Client: The target is a bacterial DUF1579 domain-containing protein, and the site is a set of strands and adjoining loops with aromatic, polar and acidic residues.

Target sequence: MTTIRDLDRLTGTWTVTGGATGTVTYTWLDGGHFLVQHIDLHQNGQHVTGIEIIGHHRPFGAEQADPDVTSRFYGRDGETLDYVYDIDGDTLTIWGGHRGSPARYRADFDAEGTTLSGEWVWPGGSYRATQTRVR

Starting nanobody: EVQLVESGGGLVQAGESLRLSCAASGSIDNFLNVGWYRQPPGKQREGVAAIIGDTDINYAESVKGRFAISKANAKNTVYLQMNSLRPEDTAVYYCKVQMIRLSYWGQGTQVTVSS

Backbone model:
């Protein structure tokens, strides 16, 4: 079962190449409960910028946090998009919307943890995106 | 790049129907989410109907039972069937499609419903 701590492997800055180009940076929000991904990508003639906050949701008054690692993306256009994160060994899976979604990113870390090679797929479309650690 | 072109708008009488089309340029690739929005005169753009993934369909309360969203993947086209039109439905109608973090808007098509 994936916890937010298993995503510590993502921290730092990555150059993205393939079907999207640019950078993403993951940092821990103070308190250690959430990762913040800063997104600065170009794809299909568009500049995609925003932040994504990743962690276990815990509504006010909830006894426990949600066991799933979920996120919300906040883009420059004011739209929000939800995801579910999972790590199994060296494979990162990100589902669009809900666990098991046909819209998903799946990627493998290399042995050094410096390259994350993968692909977004959805019904009728796909693109490859490789993330290479800068620091 | 994806380009969206809406068509099918126009001037109609209350109670009549229109069918809007939104044709996407490019290959057979589908979009994860598709939707119709409208901007009534002097108001903010509001959601009308959406297909989320391939299965979940949402409508604004004001159009439930009168409007139907659909898509034809083979034609790379999104539709909005608008029945029992009312003057309050007068607006510029926009389609929007979404691919992961990318969204694309059409340029809009005017729908005017007279009493």
């Amino acid at each position: 079962m994936t916890t937010i701590r298993d995503l510590d492997r993502l921290t730092g800055t990555w150059t993205v190449t393939g079907g999207a180009t640019g950078t993403v940076t993951y940092t821990w929000l103070d308190g250690g409960h959430f990762l913040v991904q800063h997104i600065d990508l170009h794809q299909n003639g568009q500049h995609v910028t925003g932040i994504e906050i990743i962690g276990h949701h815990r509504p006010f008054g909830a006894e426990q946090a949600d066991p799933d690692v979920t996120s919300r993306f906040y883009g420059r256009d004011g739209e929000t998009l939800d995801y579910v994160y999972d790590i199994d060994g060296d494979t990162l899976t990100i589902w669009g919307g809900h666990r098991g979604s046909p819209a998903r990113y799946r990627a493998d870390f290399d042995a050094e943890g410096t390259t994350l090679s993968g692909e977004w797929v959805w019904p009728g479309g796909s693109y490859r995106a490789t993330q290479t650690r800068v620091r | 790049e994806v380009q969206l072109v809406e068509s099918g708008g126009g001037l109609v009488q209350a109670g009549e129907s229109l069918r809007l089309s939104c044709a996407a340029s490019g290959s057979i690739d589908n979009f994860l989410n598709v939707g119709w929005y409208r901007q009534p005169p002097g108001k903010q753009r509001e959601g009308v109907a959406a297909i989320i993934g391939d299965t979940d369909i949402n409508y604004a309360e004001s159009v439930k039972g009168r409007f139907a969203i659909s898509k034809a993947n083979a034609k790379n086209t999104v539709y909005l069937q608008m029945n029992s039109l009312r003057p309050e439905d007068t607006a510029v109608y926009y389609c929007k499609v979404q691919m992961i973090r990318l969204s694309y808007w059409g340029q809009g098509t005017q729908v005017t419903v007279s009493s």

How does the nanobody sit there?

Consultant: All structures and binding changes here come from computation, not measurement. Numbering runs sequentially along each chain, without an antibody scheme. In the binder's CDR3, Ile100 lies against target Trp120 and Trp122, and Arg101 forms a salt bridge with target Glu52. CDR1 touches target Ala103, Trp122 and Gly124.

Client: Call the best design at any point the parent. Where does the mutant with Lys96→His and Ile100→Arg land relative to it?

Consultant: Far below it in predicted binding, with no reliable pose. In the parent, Lys96 grazes target Glu79 and Ile100 rests on the two target tryptophans. Burying a charge among those rings may be costly, but either mutation could be responsible.

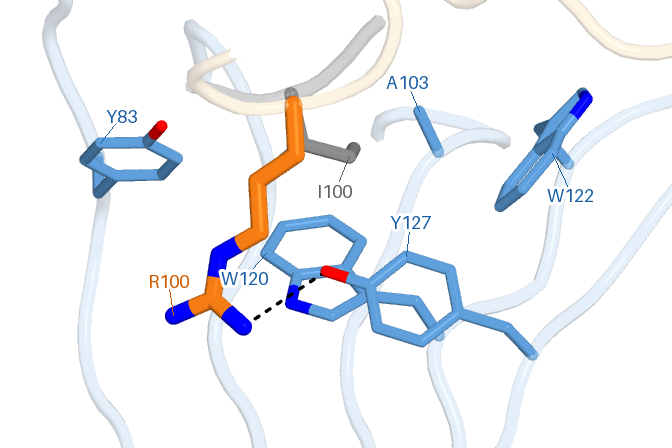
Ile100→Arg near target Trp120 and Trp122, with the old side chain gray, the new one orange and target residues blue. In every panel, a dashed line is a polar contact in that particular model; the text goes by what most predictions agree on, which may be fewer bonds.

Client: Give me a call on Leu32→Val with Tyr104→Leu: keep, cut, or indifferent?

Consultant: Indifferent; predicted binding is about flat, so the parent stays. The shorter Val32 hardly reaches target Ala103, and Leu104 touches target Asn44 without tyrosine's hydrogen bond. Binder Ser103 loses its bond to target Gln46, while the binder's first two residues pick up Asn44, so gains may offset losses.

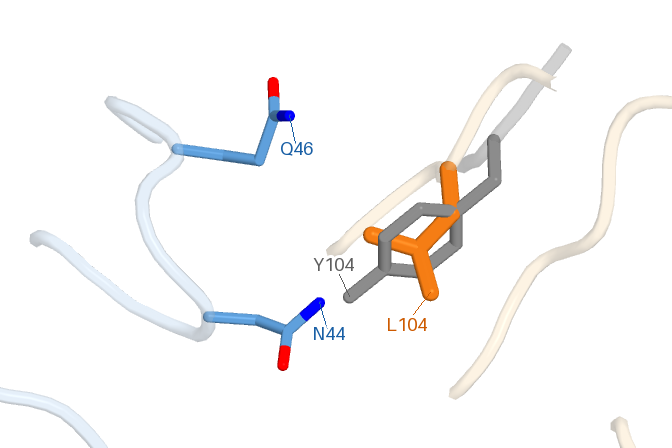
Tyr104→Leu beside target Asn44 and Gln46.

Client: If the mutant with Leu32→Met and Tyr104→Pro were made, would it lose grip on the target?

Consultant: Yes, its grip is expected to loosen greatly. The parent's Leu32 touches target Ala103, and its Tyr104 hydrogen-bonds to target Asn44. Proline cannot make that side-chain bond and may distort CDR3, though there is no trustworthy pose to confirm this.

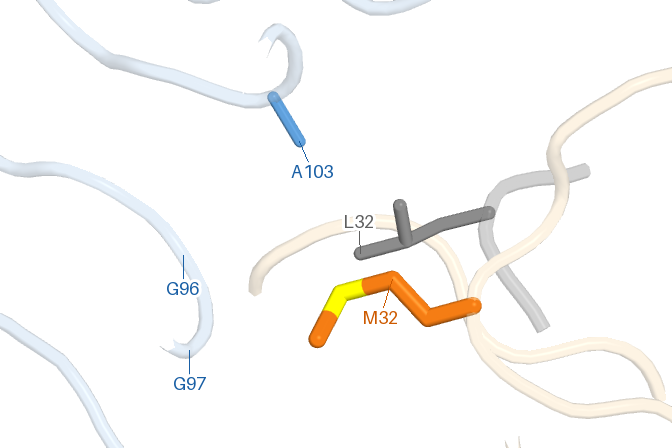
Leu32→Met near target Gly96, Gly97 and Ala103.

Client: In the model, do Asp29→Arg and Gln98→Asn tighten or loosen the complex?

Consultant: Neither; modelled binding is about the same, and the parent stays. Position 29 still touches target Gly124, and position 98 target Leu81. Those contacts apparently tolerate a reversed charge and a shorter amide in this parent.

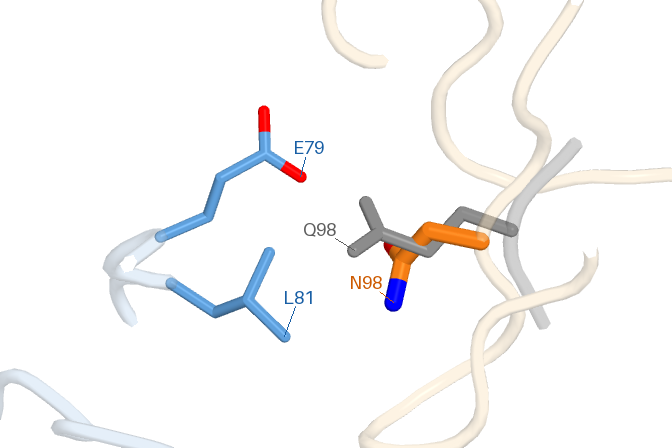
Gln98→Asn beside target Glu79 and Leu81.

Client: After Ile100→Val and Tyr104→Arg, does binding go down?

Consultant: Yes, predicted binding drops steeply. Valine offers the target tryptophans one carbon fewer, and arginine replaces a ring lying against target Gln46. The mutant cannot be placed with confidence, so the cause remains open.

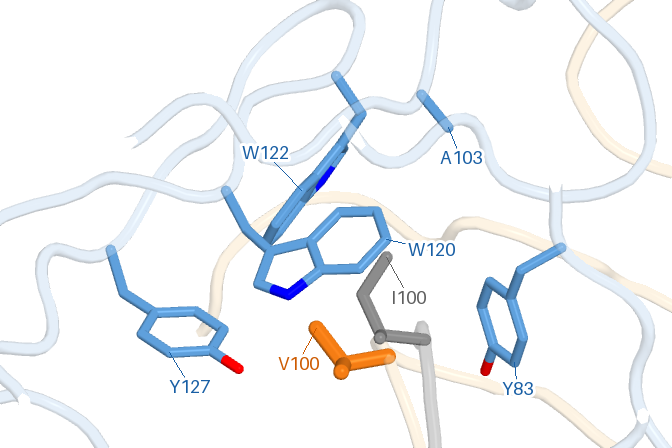
Ile100→Val among target Tyr83, Trp120, Trp122 and Tyr127.

Client: What do Leu32→Ile and Ile100→Tyr do to binding?

Consultant: They weaken it in the prediction, again without a dependable pose. Tyrosine may be too bulky for isoleucine's place against target Trp120 and Trp122, or the shifted branch at position 32 may fit poorly against target Ala103.

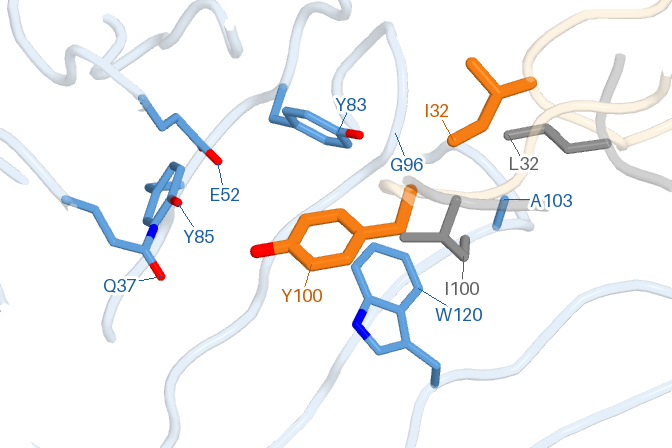
Ile100→Tyr and Leu32→Ile with target Tyr83, Ala103 and Trp120.

Client: Where does the mutant with Gly53→Ile and Met99→Gln land relative to the parent?

Consultant: Above it in predicted binding, and it becomes the parent. Gly53, in CDR2, has no steady contact, whereas isoleucine reaches target Pro102, a natural nonpolar partner. Gln99 lies against target Trp122 as methionine does, and binder Asp29 gains a hydrogen bond to the backbone of target Ser126. The added packing plausibly helps, but neither mutation can take the credit alone.

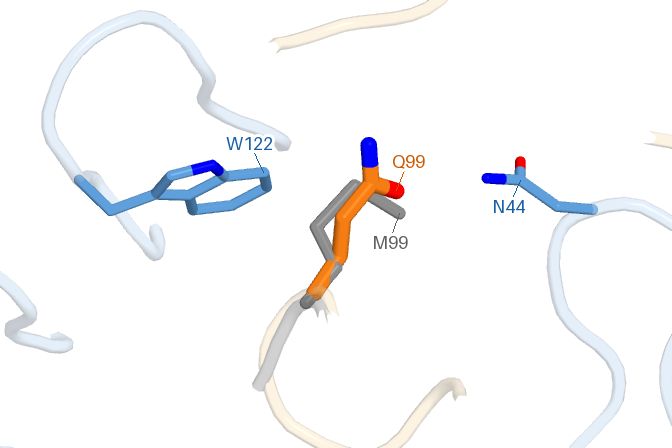
Met99→Gln beside target Asn44 and Trp122.

Client: Your call on Arg101→Lys with Ser103→Glu: keep, cut, or indifferent?

Consultant: Cut; computed binding worsens. Lys101 keeps the salt bridge to target Glu52 but trades target Ile39 for Tyr83. Glu103 keeps the backbone hydrogen bond to target Gln46, yet brings a negative charge close to target Asp77 and Glu79, which probably repel it. CDR1 also loses hydrogen bonds to target Gly124 and Ser126.

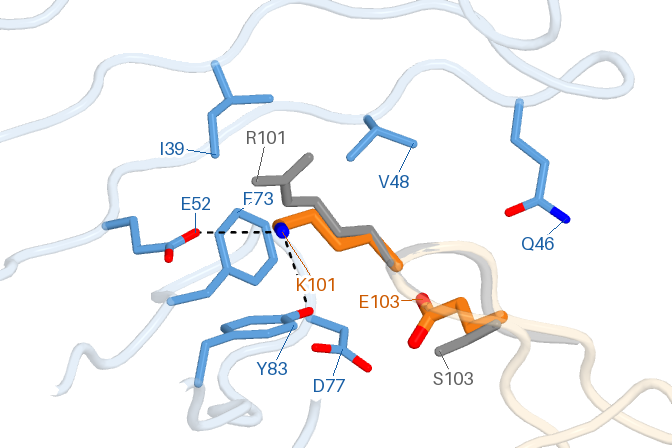
Arg101→Lys and Ser103→Glu with target Gln46, Glu52, Asp77 and Tyr83.

Client: Would a mutant carrying Gln98→Arg and Ile100→Val lose grip?

Consultant: Yes, its grip is predicted to loosen. Where glutamine only brushes the target, Arg98 forms salt bridges with Asp77 and Glu79 and leans on Leu81. But Val100 keeps target Trp120 and loses Trp122, and CDR1 gives up its bonds to target Gly124 and Ser126 while gaining one to Gly125. The losses seem to outweigh the new charge pairing.

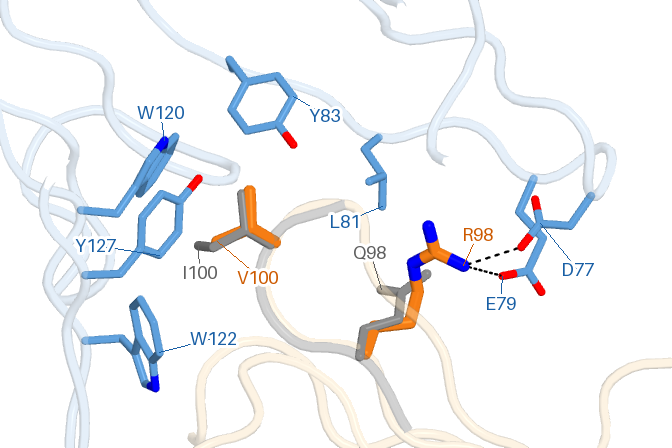
Ile100→Val and Gln98→Arg with target Asp77, Glu79, Trp120 and Trp122.

Client: Do Asp29→Pro and Tyr104→Phe tighten or loosen the modelled complex?

Consultant: They loosen it in the model. Asp29 touches target Gly125 and hydrogen-bonds to the Ser126 backbone, whereas proline only skims Gly124. Binder Asn30 also loses its backbone bond to target Gly124. Phe104 settles more fully against target Gln46 than tyrosine does, apparently too little to compensate.

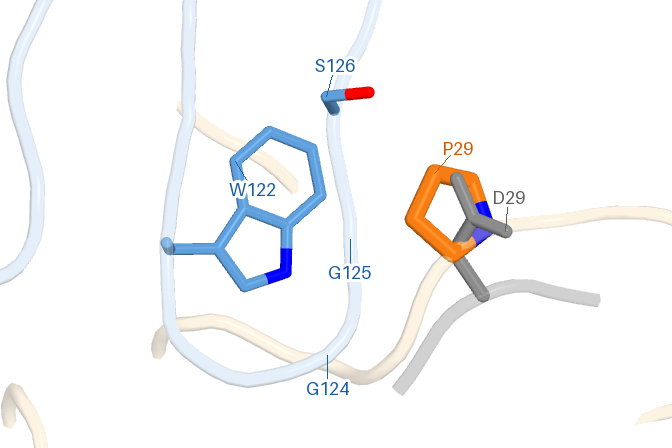
Asp29→Pro beside target Gly124, Gly125 and Ser126.

Client: After Lys96→Tyr alone, does binding go down?

Consultant: Yes, predicted binding falls a long way. In this parent, Lys96 forms salt bridges with target Asp77 and Glu79. Tyrosine still touches Glu79 but has no charge to offer. Binder Tyr37 loses its hydrogen bond to Glu79, although binder Ser103 gains one. As a lone mutation, this is good evidence that the acidic pair favors a positive partner here.

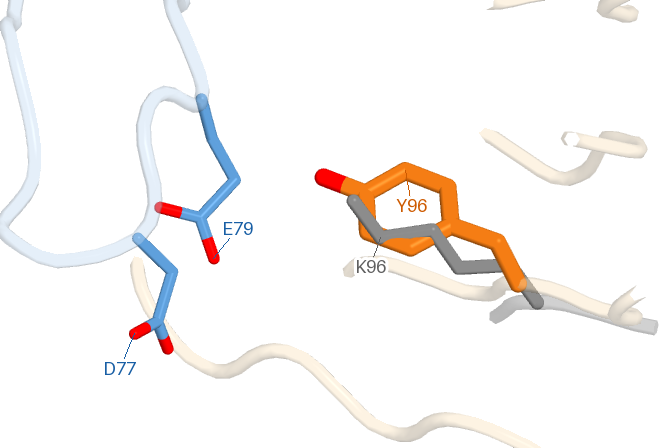
Lys96→Tyr beside target Asp77 and Glu79.

Client: What do Ile100→Ser and Ser103→Thr do to binding?

Consultant: They weaken predicted binding severely. Thr103 preserves the backbone bond to target Gln46, but the small, polar Ser100 hardly reaches target Trp120 and leaves Trp122. CDR1 loses hydrogen bonds to target Trp122 and Ser126 as well. Lost nonpolar packing at position 100 is the likelier cause.

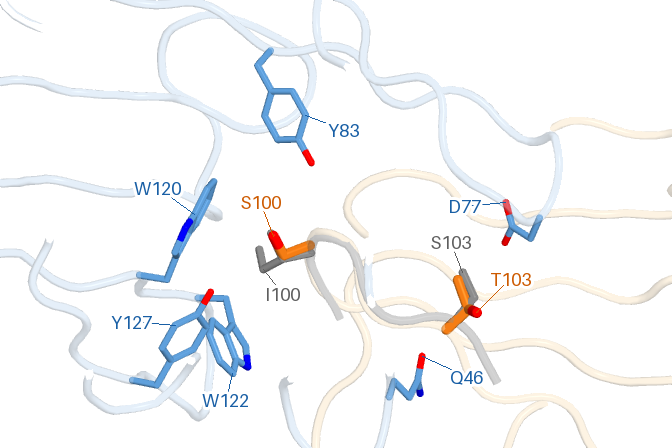
Ile100→Ser and Ser103→Thr with target Gln46, Trp120 and Trp122.

Client: Where does Gln98→Arg with Leu102→Ala land relative to the parent?

Consultant: Above it, by prediction, and both mutations carry forward. Arg98 again turns a glancing contact into salt bridges with target Asp77 and Glu79, this time with binder Ile100 intact. Leu102 touches target Gln43, Asn44 and Gln46; alanine keeps only Gln43, and binder Tyr104 settles against the other two. Binder Ser103 loses its bond to Gln46. Charge pairing may drive the gain, though removing leucine from a polar surface could also contribute.

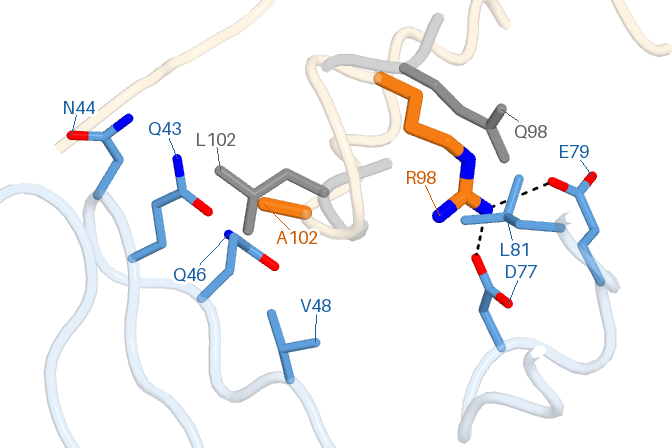
Leu102→Ala and Gln98→Arg with target Gln43, Gln46, Asp77 and Glu79.

Client: Keep, cut, or indifferent on Ile28→Leu with Ile100→Val?

Consultant: Cut; predicted binding worsens. Position 28 loses its faint contact with target Asn44, and binder Tyr104 loses a hydrogen bond to the same residue. Val100 touches target Trp120, Trp122 and Tyr127 just as isoleucine does, so the contacts explain little, although every mutant with that valine fares worse than its parent.

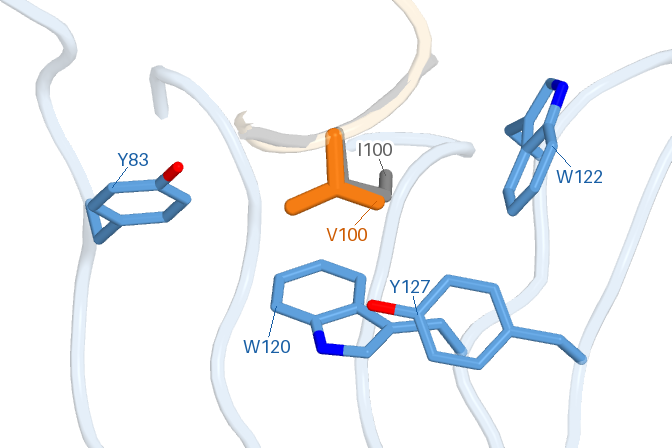
Ile100→Val against target Trp120, Trp122 and Tyr127.

Client: If Phe31→Ser and Leu32→Phe were made together, would the nanobody lose grip?

Consultant: Yes, a much looser grip is expected, and no credible pose emerges. In the parent, Phe31 grazes target Trp122, and Leu32 fits against target Ala103 and Trp122. A ring at position 32 might crowd that spot, or losing one at 31 might unsettle CDR1.

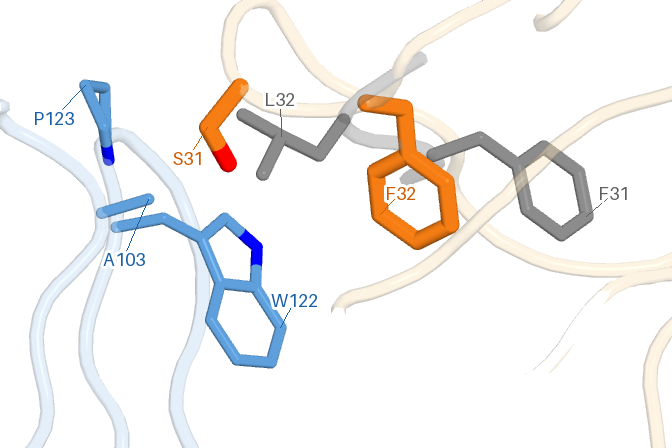
Leu32→Phe and Phe31→Ser near target Ala103, Trp122 and Pro123.

Client: In the model, does Ala102→Thr tighten or loosen the complex?

Consultant: It tightens the modelled complex, and this mutant becomes the parent. Alanine touches only target Gln43, while threonine also reaches Gln46, and binder Ser103 regains its backbone bond there. The gain comes despite binder Arg101 losing contact with target Ile39, and binder Tyr104 with target Asn44 and Gln46. A modest polar side chain seems to suit this amide-rich surface.

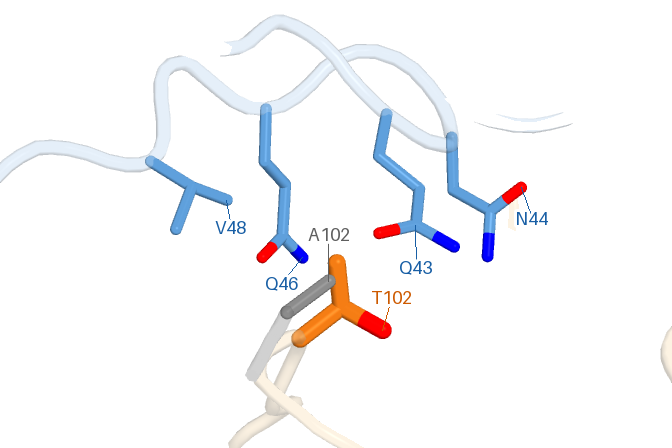
Ala102→Thr beside target Gln43, Asn44 and Gln46.

Client: Which design is best overall?

Consultant: That one, with predicted binding far better than the start. It carries Gly53→Ile, Gln98→Arg, Met99→Gln and, by way of alanine, Leu102→Thr.

Final sequence: EVQLVESGGGLVQAGESLRLSCAASGSIDNFLNVGWYRQPPGKQREGVAAIIIDTDINYAESVKGRFAISKANAKNTVYLQMNSLRPEDTAVYYCKVRQIRTSYWGQGTQVTVSS

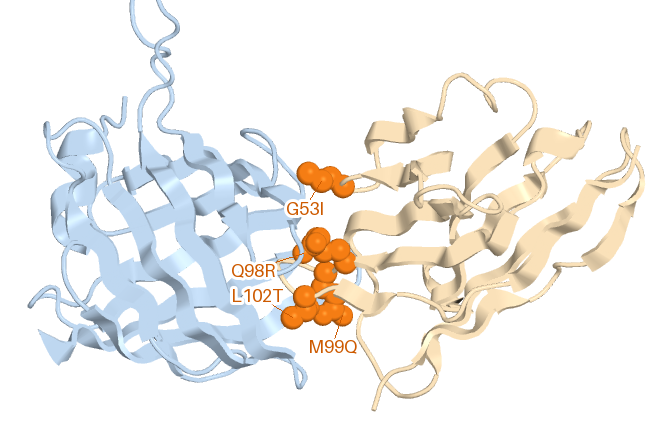
The whole final complex, with the target pale blue, the binder pale orange and side chains that differ from the start as orange spheres.

Client: So what does this target want from a binder?

Consultant: The predictions favor positive charge facing target Asp77 and Glu79, supplied by binder Lys96 and Arg98, with the clearest evidence for Lys96. They favor isoleucine at binder position 100, against target Trp120, Trp122 and Tyr127. Smaller, larger and charged replacements all fare worse, though always alongside another mutation. At position 102, facing target Gln43 and Gln46, threonine is preferred to alanine.

Around that core, the favored binder pairs Arg101 with target Glu52, rests nonpolar Leu32 and Ile53 on target Ala103 and Pro102, and uses Asp29 and Asn30 to hydrogen-bond to the target backbone. The predictions argue against losing the charge at 96 and, less certainly because the mutations come in pairs, against an acid at 103, proline at 29 or 104, and phenylalanine or methionine at 32.